# A nanobody against an XRE family regulator

The surface covered by this nanobody is a mostly helical patch on an XRE family transcriptional regulator from Bacteroidales. Leucine, phenylalanine and isoleucine side chains lie there beside polar and acidic ones.

Target sequence: MKTEDKPNPLNRIKAVLAEKQISAKQLASAIGRNETSVSRWCNNRIQPSVTQLQEIALFLDVDMRELLCSTKNIDV

Starting nanobody: EVQLVESGGGLVQAGGFLRLSCELRGSHRSLPLMAWFRQAPGKEREFVAGMKATAKYAEFVKGRFTISRDNAKSTVYLQMSSLKPEDTAIYFCARATTRRRWDSAESYDYWGRGTQVTVSS

Backbone model:
């Protein structure tokens, strides 16, 4: 169910985790964060810092730009 | 303060096995890329194995070594089997949080002091 209060997603962390078949728990453990914070990132409730995106991208072996949603031409 | 502490090295006969451990200690517990390098006397330090979400191995490993991690303990392991005298070296643990190249020593921002592995014939 969609809510009117949910922000437009800015990160694709959840999608990339699914593509790599990595759990949020595995990510949290690898970068020294609790699962609650990772869950909030995955749901776009909060955003990781740029430094945290860099660590996430390193662990997942992707370019950190893959962890971000496009903001160009969203209203097209 | 970040410190990498290796253990598990020693003297072993050819064909034997060892398990090296590397614990990340300190206030920063992130280990997105961990790796083992080795350096034999008179040679350059060389990549052995690395661990992100998945593992990568140097060609000379040929399935004899397995890298693994226990993130709850902030520890990475190198299980070494079918050891040969040419595996004799100081083995170093390293961590990176930013750079991507697994097999480049320049990617790693912290290094342990190393643990000696000696394989006798």
């Amino acid at each position: 169910m969609k809510t009117e209060d949910k922000p437009n997603p800015l990160n694709r962390i959840k999608a990339v985790l699914a593509e790599k078949q990595i759990s949020a728990k595995q990510l949290a453990s690898a970068i020294g964060r609790n699962e609650t914070s990772v869950s909030r990132w995955c749901n776009n409730r909060i955003q990781p810092s740029v430094t945290q995106l860099q660590e996430i991208a390193l662990f997942l072996d992707v370019d950190m730009r893959e962890l971000l949603c496009s903001t160009k031409n969203i209203d097209v | 303060e970040v410190q990498l502490v290796e253990s598990g090295g020693g003297l072993v006969q050819a064909g034997g096995f060892l398990r090296l451990s590397c614990e990340l200690r300190g206030s920063h517990r992130s280990l997105p890329l961990m790796a083992w390098f080795r350096q034999a006397p008179g040679k350059e330090r060389e990549f052995v194995a690395g661990m992100k979400a998945t593992a990568k191995y140097a060609e000379f490993v040929k399935g004899r070594f397995t890298i693994s991690r226990d993130n709850a303990k902030s520890t990475v392991y190198l299980q070494m089997s079918s050891l040969k005298p040419e595996d004799t070296a100081i083995y170093f643990c390293a961590r990176a949080t930013t750079r991507r190249r697994w097999d480049s020593a320049e990617s790693y921002d912290y290094w342990g002091r190393g643990t000696q592995v000696t394989v006798s014939s």

Numbering is sequential along each chain and follows no antibody scheme. The binder's CDR1 loop meets target Ala30, Ile31, Glu55, Leu58 and Phe59. CDR2 reaches target Ile22, Leu58, Phe59 and Asp61, while CDR3 touches target Gln54.

All structures and effects on binding described here come from computation, with nothing measured. Each variant changes binder residues in the incumbent, the best design so far, and is compared with it.

## The loops around target Gln54, Glu55 and Leu58

Leu33→Trp enlarges a CDR1 residue that rests on target Leu58. Predicted affinity falls sharply. The variant cannot be placed reliably on the target, so its contacts are unknown, but the indole may be too bulky for this site.

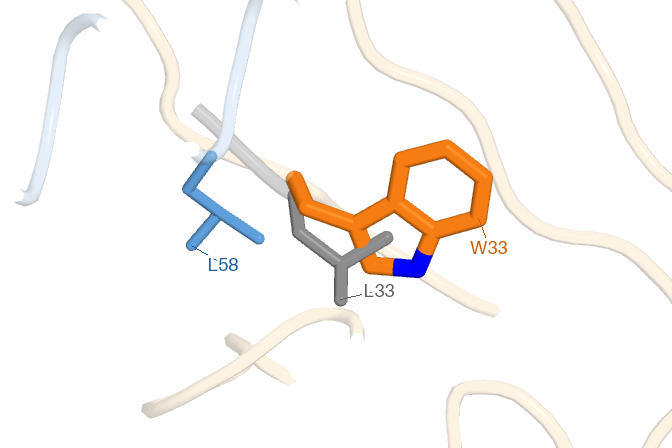
Leu33→Trp overlaid on the incumbent's pose near target Leu58, with the old side chain gray, the new one orange and the target blue. Dashes in these pictures mark polar contacts in a single prediction; the text follows the consensus of the predictions, so the two can differ.

Thr98→Tyr replaces the CDR3 residue touching target Gln54. The change is expected to hurt. No dependable bound structure emerges, and crowding by the ring is only a possible explanation.

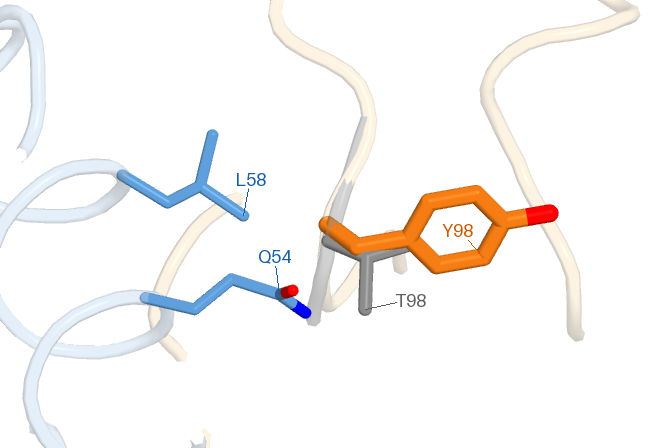
Thr98→Tyr beside target Gln54 and Leu58.

Ser30→His and Leu31→Tyr come together in CDR1. The serine touches target Ile31 and hydrogen-bonds to Glu55, while the leucine shares a backbone hydrogen bond with target Ala30. This variant is predicted to bind far more weakly. Its placement is uncertain, and neither ring can be blamed alone.

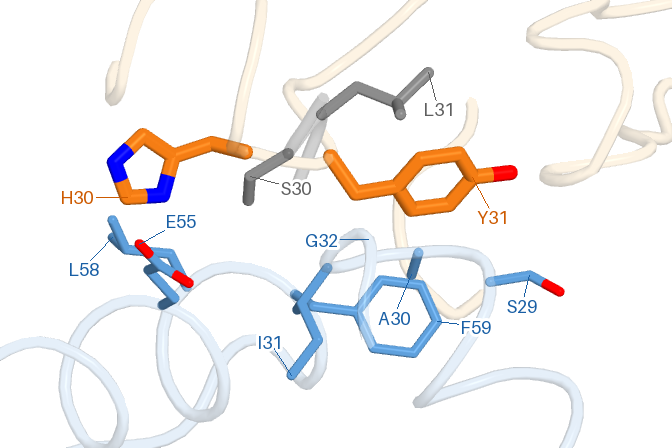
Ser30→His and Leu31→Tyr near target Ala30, Ile31 and Glu55.

## CDR2 and CDR3 beside target Leu58 and Asp61

Lys52→Ala shortens a CDR2 side chain that lies against target Leu58, Phe59 and Asp61, forming a salt bridge with the aspartate. Predicted affinity rises, and the variant becomes the incumbent. Ala52 keeps only the Phe59 contact, but binder Lys56 now pairs with Asp61, and binder Trp102 settles against the same residue. Framework Asn71 also gains a hydrogen bond to target Ser29. The long lysine probably keeps other binder residues away from Asp61, so even a salt bridge can be worth giving up.

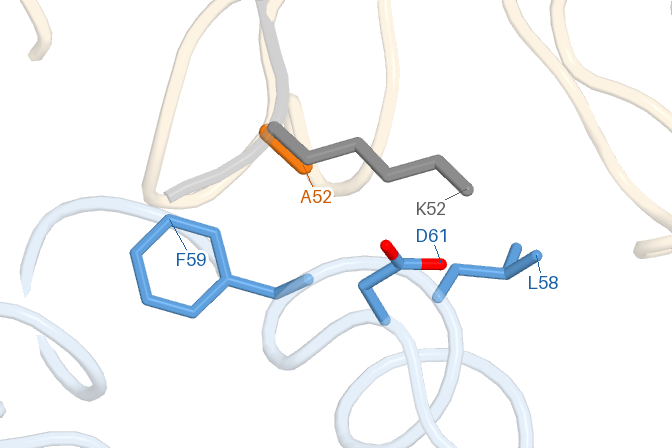
Lys52→Ala with target Leu58, Phe59 and Asp61.

Leu31→Met alters the residue whose backbone bonds to target Ala30, and Thr98→Gly trims one that now only grazes target Gln54 and Leu58. The pair is computed to be favorable, and both changes are kept. The backbone bond and the glancing contacts persist, so the contacts explain neither the gain nor which change supplies it.

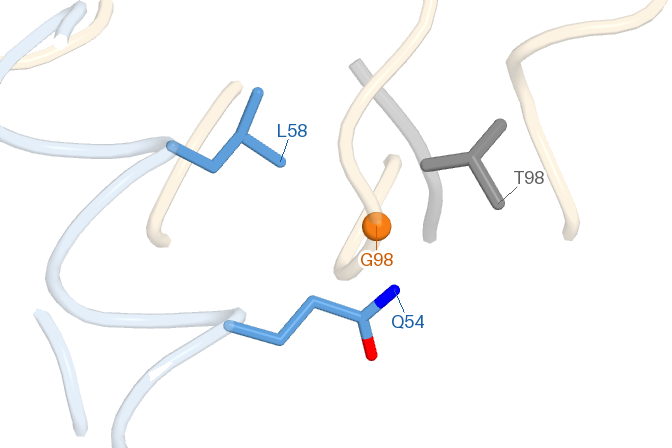
Thr98→Gly beside target Gln54 and Leu58.

Arg99→Gly and Arg101→Asp replace two CDR3 arginines, the first brushing target Leu58 and the second lacking a stable partner. The variant outperforms in silico and becomes the incumbent. Gly99 skims target Gln54 and Leu58, and Asp101 makes no lasting contact. Altered charge or loop flexibility might contribute, but the contacts offer no clear cause.

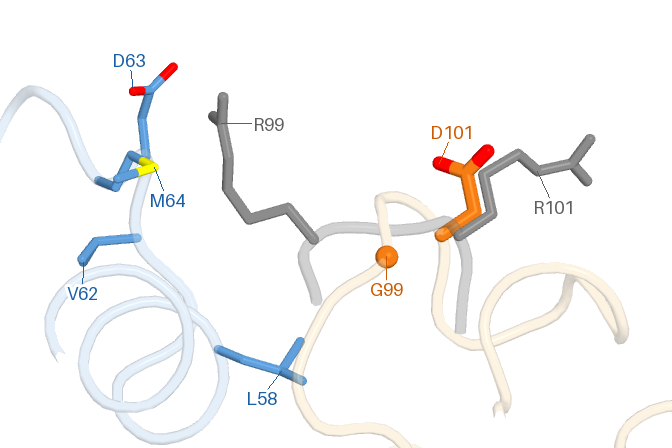
Arg99→Gly and Arg101→Asp with target Leu58, Val62, Asp63 and Met64.

Ala52→Pro and Lys56→Arg alter the contact with target Phe59 and the salt bridge to target Asp61, respectively. Predicted affinity falls. Arg56 preserves the bridge, and Pro52 touches both Phe59 and Asp61, but binder Trp102 loses Asp61. Proline may intrude on the tryptophan's space, although the arginine could also matter.

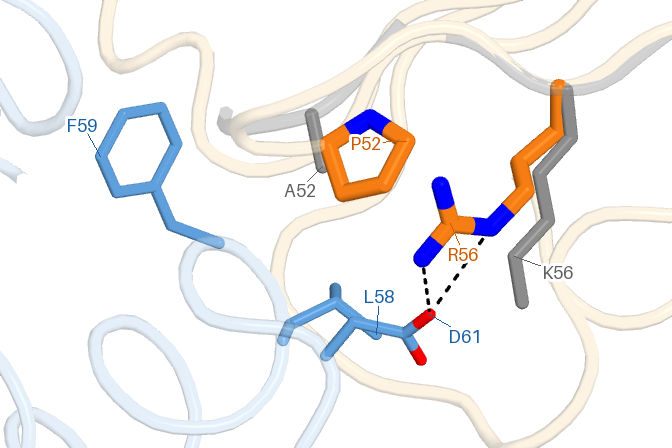
Ala52→Pro and Lys56→Arg with target Leu58, Phe59 and Asp61.

## The neighbors of target Glu55

Ser30→Tyr enlarges the residue that touches target Ile31 and bonds to Glu55, while Gly98→Pro stiffens a position lightly touching target Gln54 and Leu58. The combination is computed to be strongly unfavorable. Tyr30 retains both partners and the hydrogen bond, and Pro98 rests on Gln54. However, binder Pro32 loses target Glu55 and Phe59, and binder Thr97 loses Glu55, suggesting that the new residues fit at their neighbors' expense.

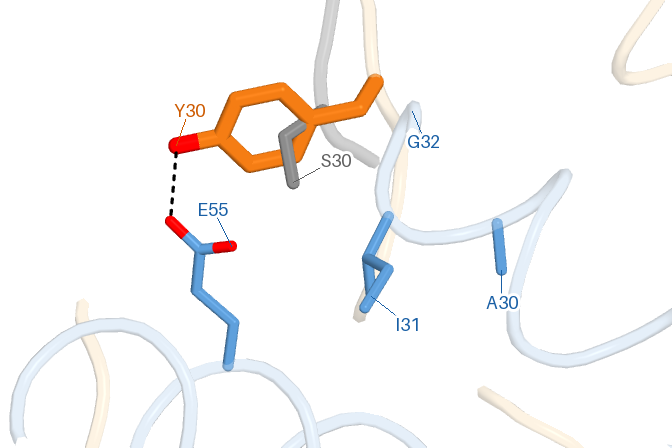
Ser30→Tyr among target Ala30, Ile31, Gly32 and Glu55.

Thr97→Leu changes a residue lying against target Glu55, and Gly98→Ser adds a small side chain near target Gln54 and Leu58. Predicted affinity is essentially unchanged, so the incumbent stays. Leu97 still meets Glu55, and Ser98 makes fuller contact with Gln54. This stretch seems to tolerate some substitution without profiting from the added contact.

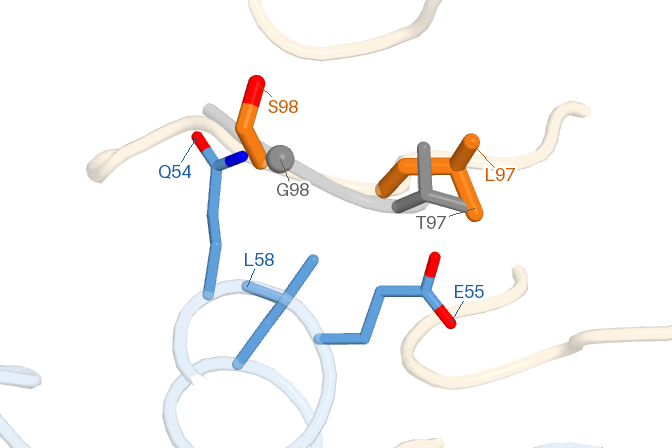
Thr97→Leu and Gly98→Ser with target Gln54, Glu55 and Leu58.

## The surface around target Leu58 and Phe59

Ala53→Phe puts a ring on a CDR2 residue that touches target Ile22 and Phe59 and shares a backbone hydrogen bond with the latter. The variant underperforms in silico. All those interactions survive, and binder Ser30 gains a hydrogen bond to the backbone of target Ile31. The contacts leave the decline unexplained.

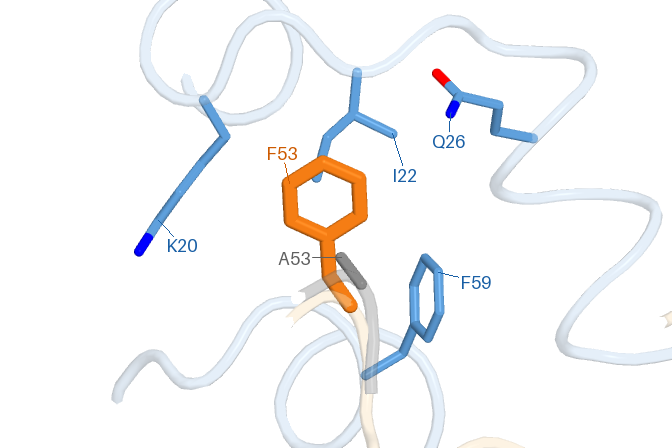
Ala53→Phe among target Lys20, Ile22, Gln26 and Phe59.

Ala52→Arg places a long, positive side chain where alanine touches only target Phe59. It is expected to hurt greatly. Arg52 contacts target Leu58, Phe59 and Asp61, with a hydrogen bond to the Leu58 backbone and a salt bridge to Asp61. Yet binder Lys56 and Trp102 both lose Asp61. Like the original lysine, arginine appears to displace a better arrangement.

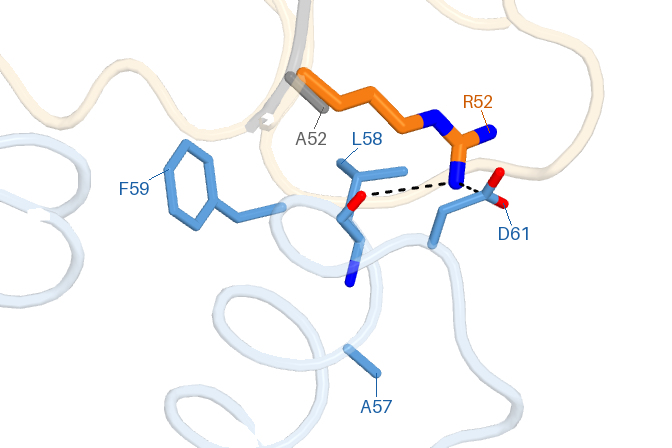
Ala52→Arg with target Ala57, Leu58, Phe59 and Asp61.

Leu33→Arg brings charge to a contact with target Leu58, and Gly98→Ala adds a methyl at the fringe of target Gln54 and Leu58. The variant is predicted to bind more weakly. Arg33 keeps Leu58 and forms a salt bridge with target Asp61, which also accepts a hydrogen bond from binder Trp102, while Ala98 stays peripheral. Binder Pro32 and Thr97 lose target Phe59 and Glu55, respectively, which may outweigh the polar gains.

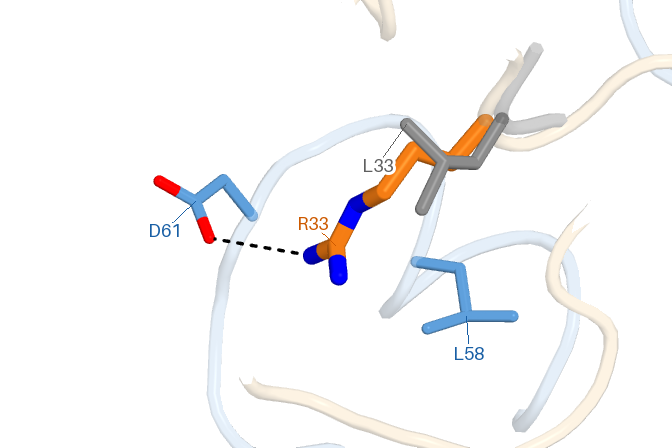
Leu33→Arg beside target Leu58 and Asp61.

Ala52→Lys and Gly98→Thr restore two starting residues, replacing the alanine on target Phe59 and the glycine skimming target Gln54 and Leu58. The reversion is computed to be unfavorable. Thr98 meets Gln54, and Lys52 recovers its old contacts and salt bridge, while binder Lys56 and Trp102 again lose target Asp61. This supports the idea of competition for the aspartate, though the two changes are not separated.

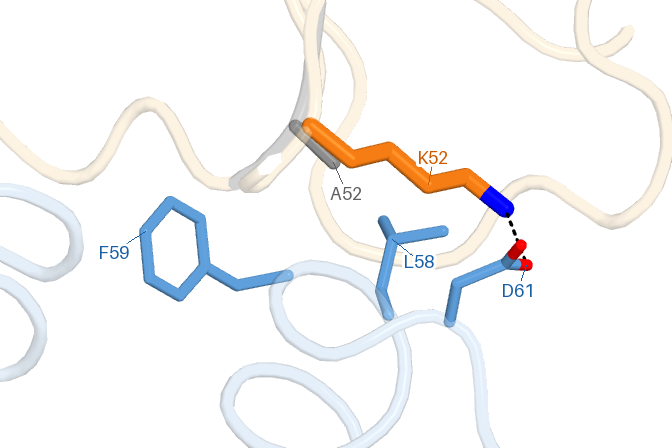
Ala52→Lys with target Leu58, Phe59 and Asp61.

Ala53→Trp sets the largest side chain where a methyl meets target Ile22 and Phe59. Predicted affinity drops steeply. No trustworthy binding geometry results. Taken with phenylalanine, this suggests that the penalty at position 53 grows with bulk.

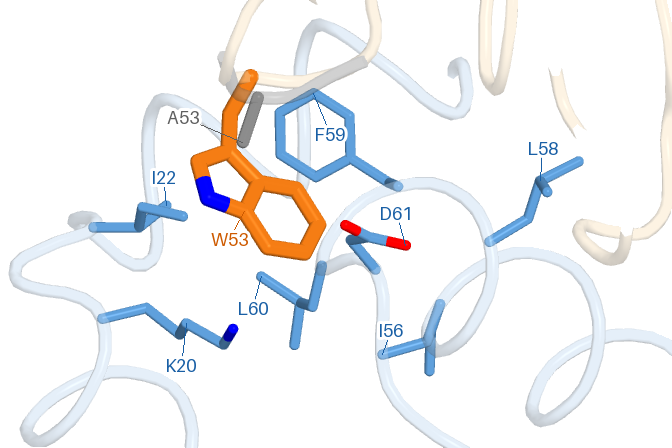
Ala53→Trp overlaid on the incumbent's pose near target Lys20, Ile22 and Phe59.

Pro32→Leu replaces a CDR1 residue spanning target Glu55, Leu58 and Phe59, and Leu33→Val shortens its neighbor on Leu58. The variant underperforms badly in silico. Leu32 touches target Ile31, Glu55 and Leu58 but misses Phe59, and Val33 keeps Leu58. Binder Ala53 gains target Leu60, while Glu55 loses its hydrogen bond from binder Ser30 and its contact with Thr97. Side-chain shape or proline's rigidity may matter here beyond hydrophobicity alone.

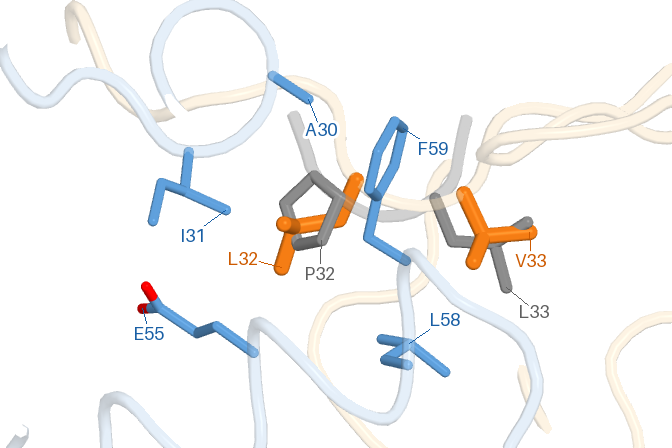
Pro32→Leu and Leu33→Val with target Ile31, Glu55, Leu58 and Phe59.

## Where the loops meet, from target Leu58 to Asp61

Gly99→Met enlarges a residue grazing target Gln54 and Leu58, and Trp102→Asn removes the ring lying on target Asp61. The pair is expected to hurt severely. Met99 only brushes Leu58, Asn102 finds no stable partner, and binder Pro32 and Thr97 lose target Phe59 and Glu55. Loss of the indole is a plausible cause, but so is a loop reshaped by replacing glycine.

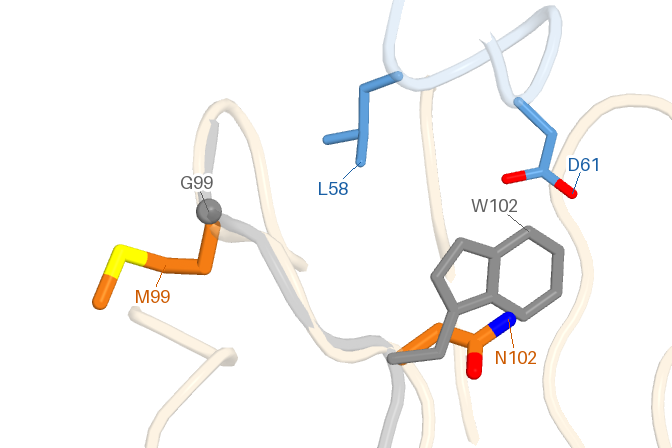
Gly99→Met and Trp102→Asn near target Leu58 and Asp61.

Ala52→Phe offers target Phe59 an aromatic partner in place of a methyl. The variant is predicted to bind much more weakly. Its position on the target is unresolved. Since phenylalanine is uncharged, size probably matters at position 52 apart from any effect of charge.

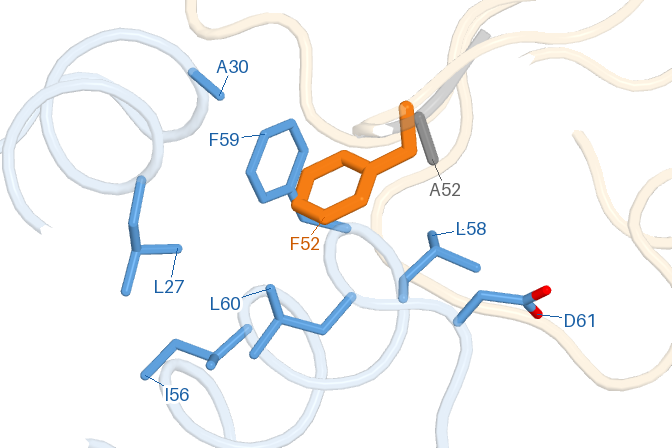
Ala52→Phe overlaid on the incumbent's pose near target Leu58, Phe59 and Asp61.

Ala52→Pro, at the contact with target Phe59, now comes with Gly99→Thr, at the edge of target Gln54 and Leu58. The result is computed to be highly unfavorable. Both positions keep their contacts, and the backbone of binder Gly98 gains a hydrogen bond to Gln54. Binder Thr97 loses target Glu55, however, and Trp102 loses target Asp61. Both Pro52 variants lack this tryptophan contact, which implicates proline without isolating it.

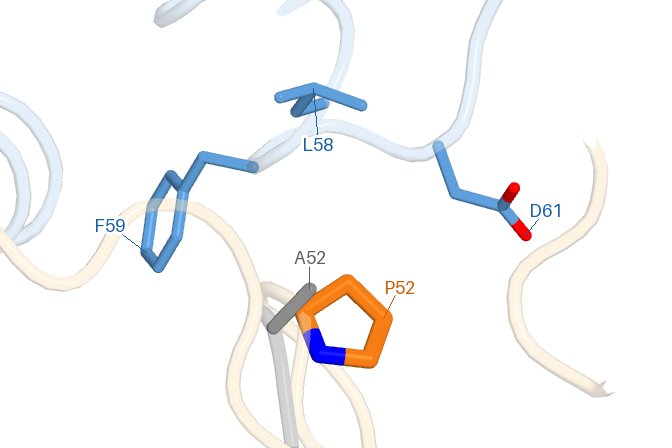
Ala52→Pro beside target Leu58, Phe59 and Asp61.

Leu33→Gln puts a polar side chain of similar size in place of the leucine on target Leu58. Predicted affinity falls a long way. Gln33 still reaches Leu58, but binder Pro32 loses target Phe59. An amide is costly to withdraw from water and is probably a poor partner for this nonpolar surface.

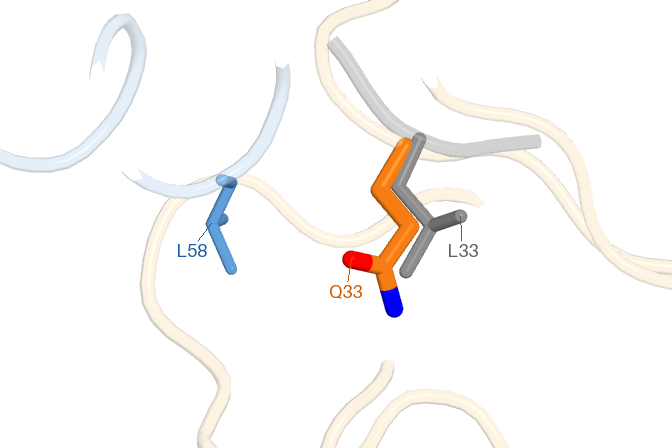
Leu33→Gln against target Leu58.

## The interface as a whole

The best design carries Leu31→Met, Lys52→Ala, Thr98→Gly, Arg99→Gly and Arg101→Asp. It is predicted to bind far more tightly than the starting nanobody, and its interface is modelled with confidence.

Final sequence: EVQLVESGGGLVQAGGFLRLSCELRGSHRSMPLMAWFRQAPGKEREFVAGMAATAKYAEFVKGRFTISRDNAKSTVYLQMSSLKPEDTAIYFCARATGGRDWDSAESYDYWGRGTQVTVSS

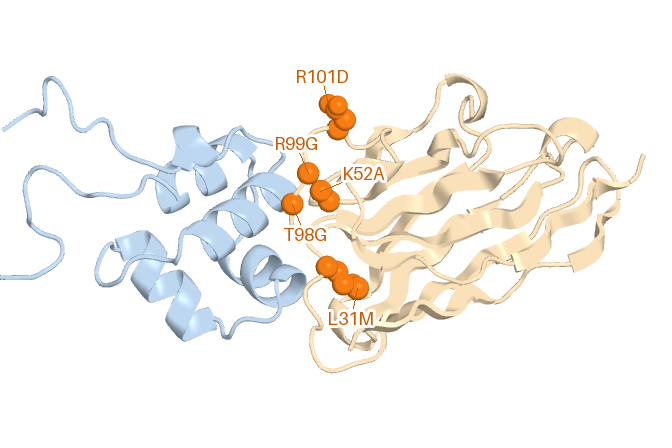
The final complex, with the target pale blue, the binder pale orange and side chains that differ from the start as orange spheres.

The predictions favor a compact, nonpolar cover for target Leu58 and Phe59, supplied by binder Pro32, Leu33, Ala52 and Ala53. Alanine fares best among the residues tried at 52 and 53, and at 52 it appears to leave target Asp61 open to the charge of binder Lys56 and the ring of Trp102.

Around this center, binder Ser30 offers a small hydrogen-bond donor to target Glu55, with Thr97 alongside. The backbone of binder Met31 bonds to target Ala30, and framework Asn71 bonds to target Ser29. In CDR3 the predictions favor designs with glycine at 98 and 99 and aspartate at 101, although none of these is tested alone.

The changes they disfavor are bulk at binder positions 52 and 53, polar or oversized residues at 33, and tyrosine at 98. Rings at 30 and 31 and the replacement of Pro32 or Trp102 also call for caution, on evidence from paired changes only. On this surface, a new salt bridge or hydrogen bond has to be weighed against the contacts that its neighbors lose.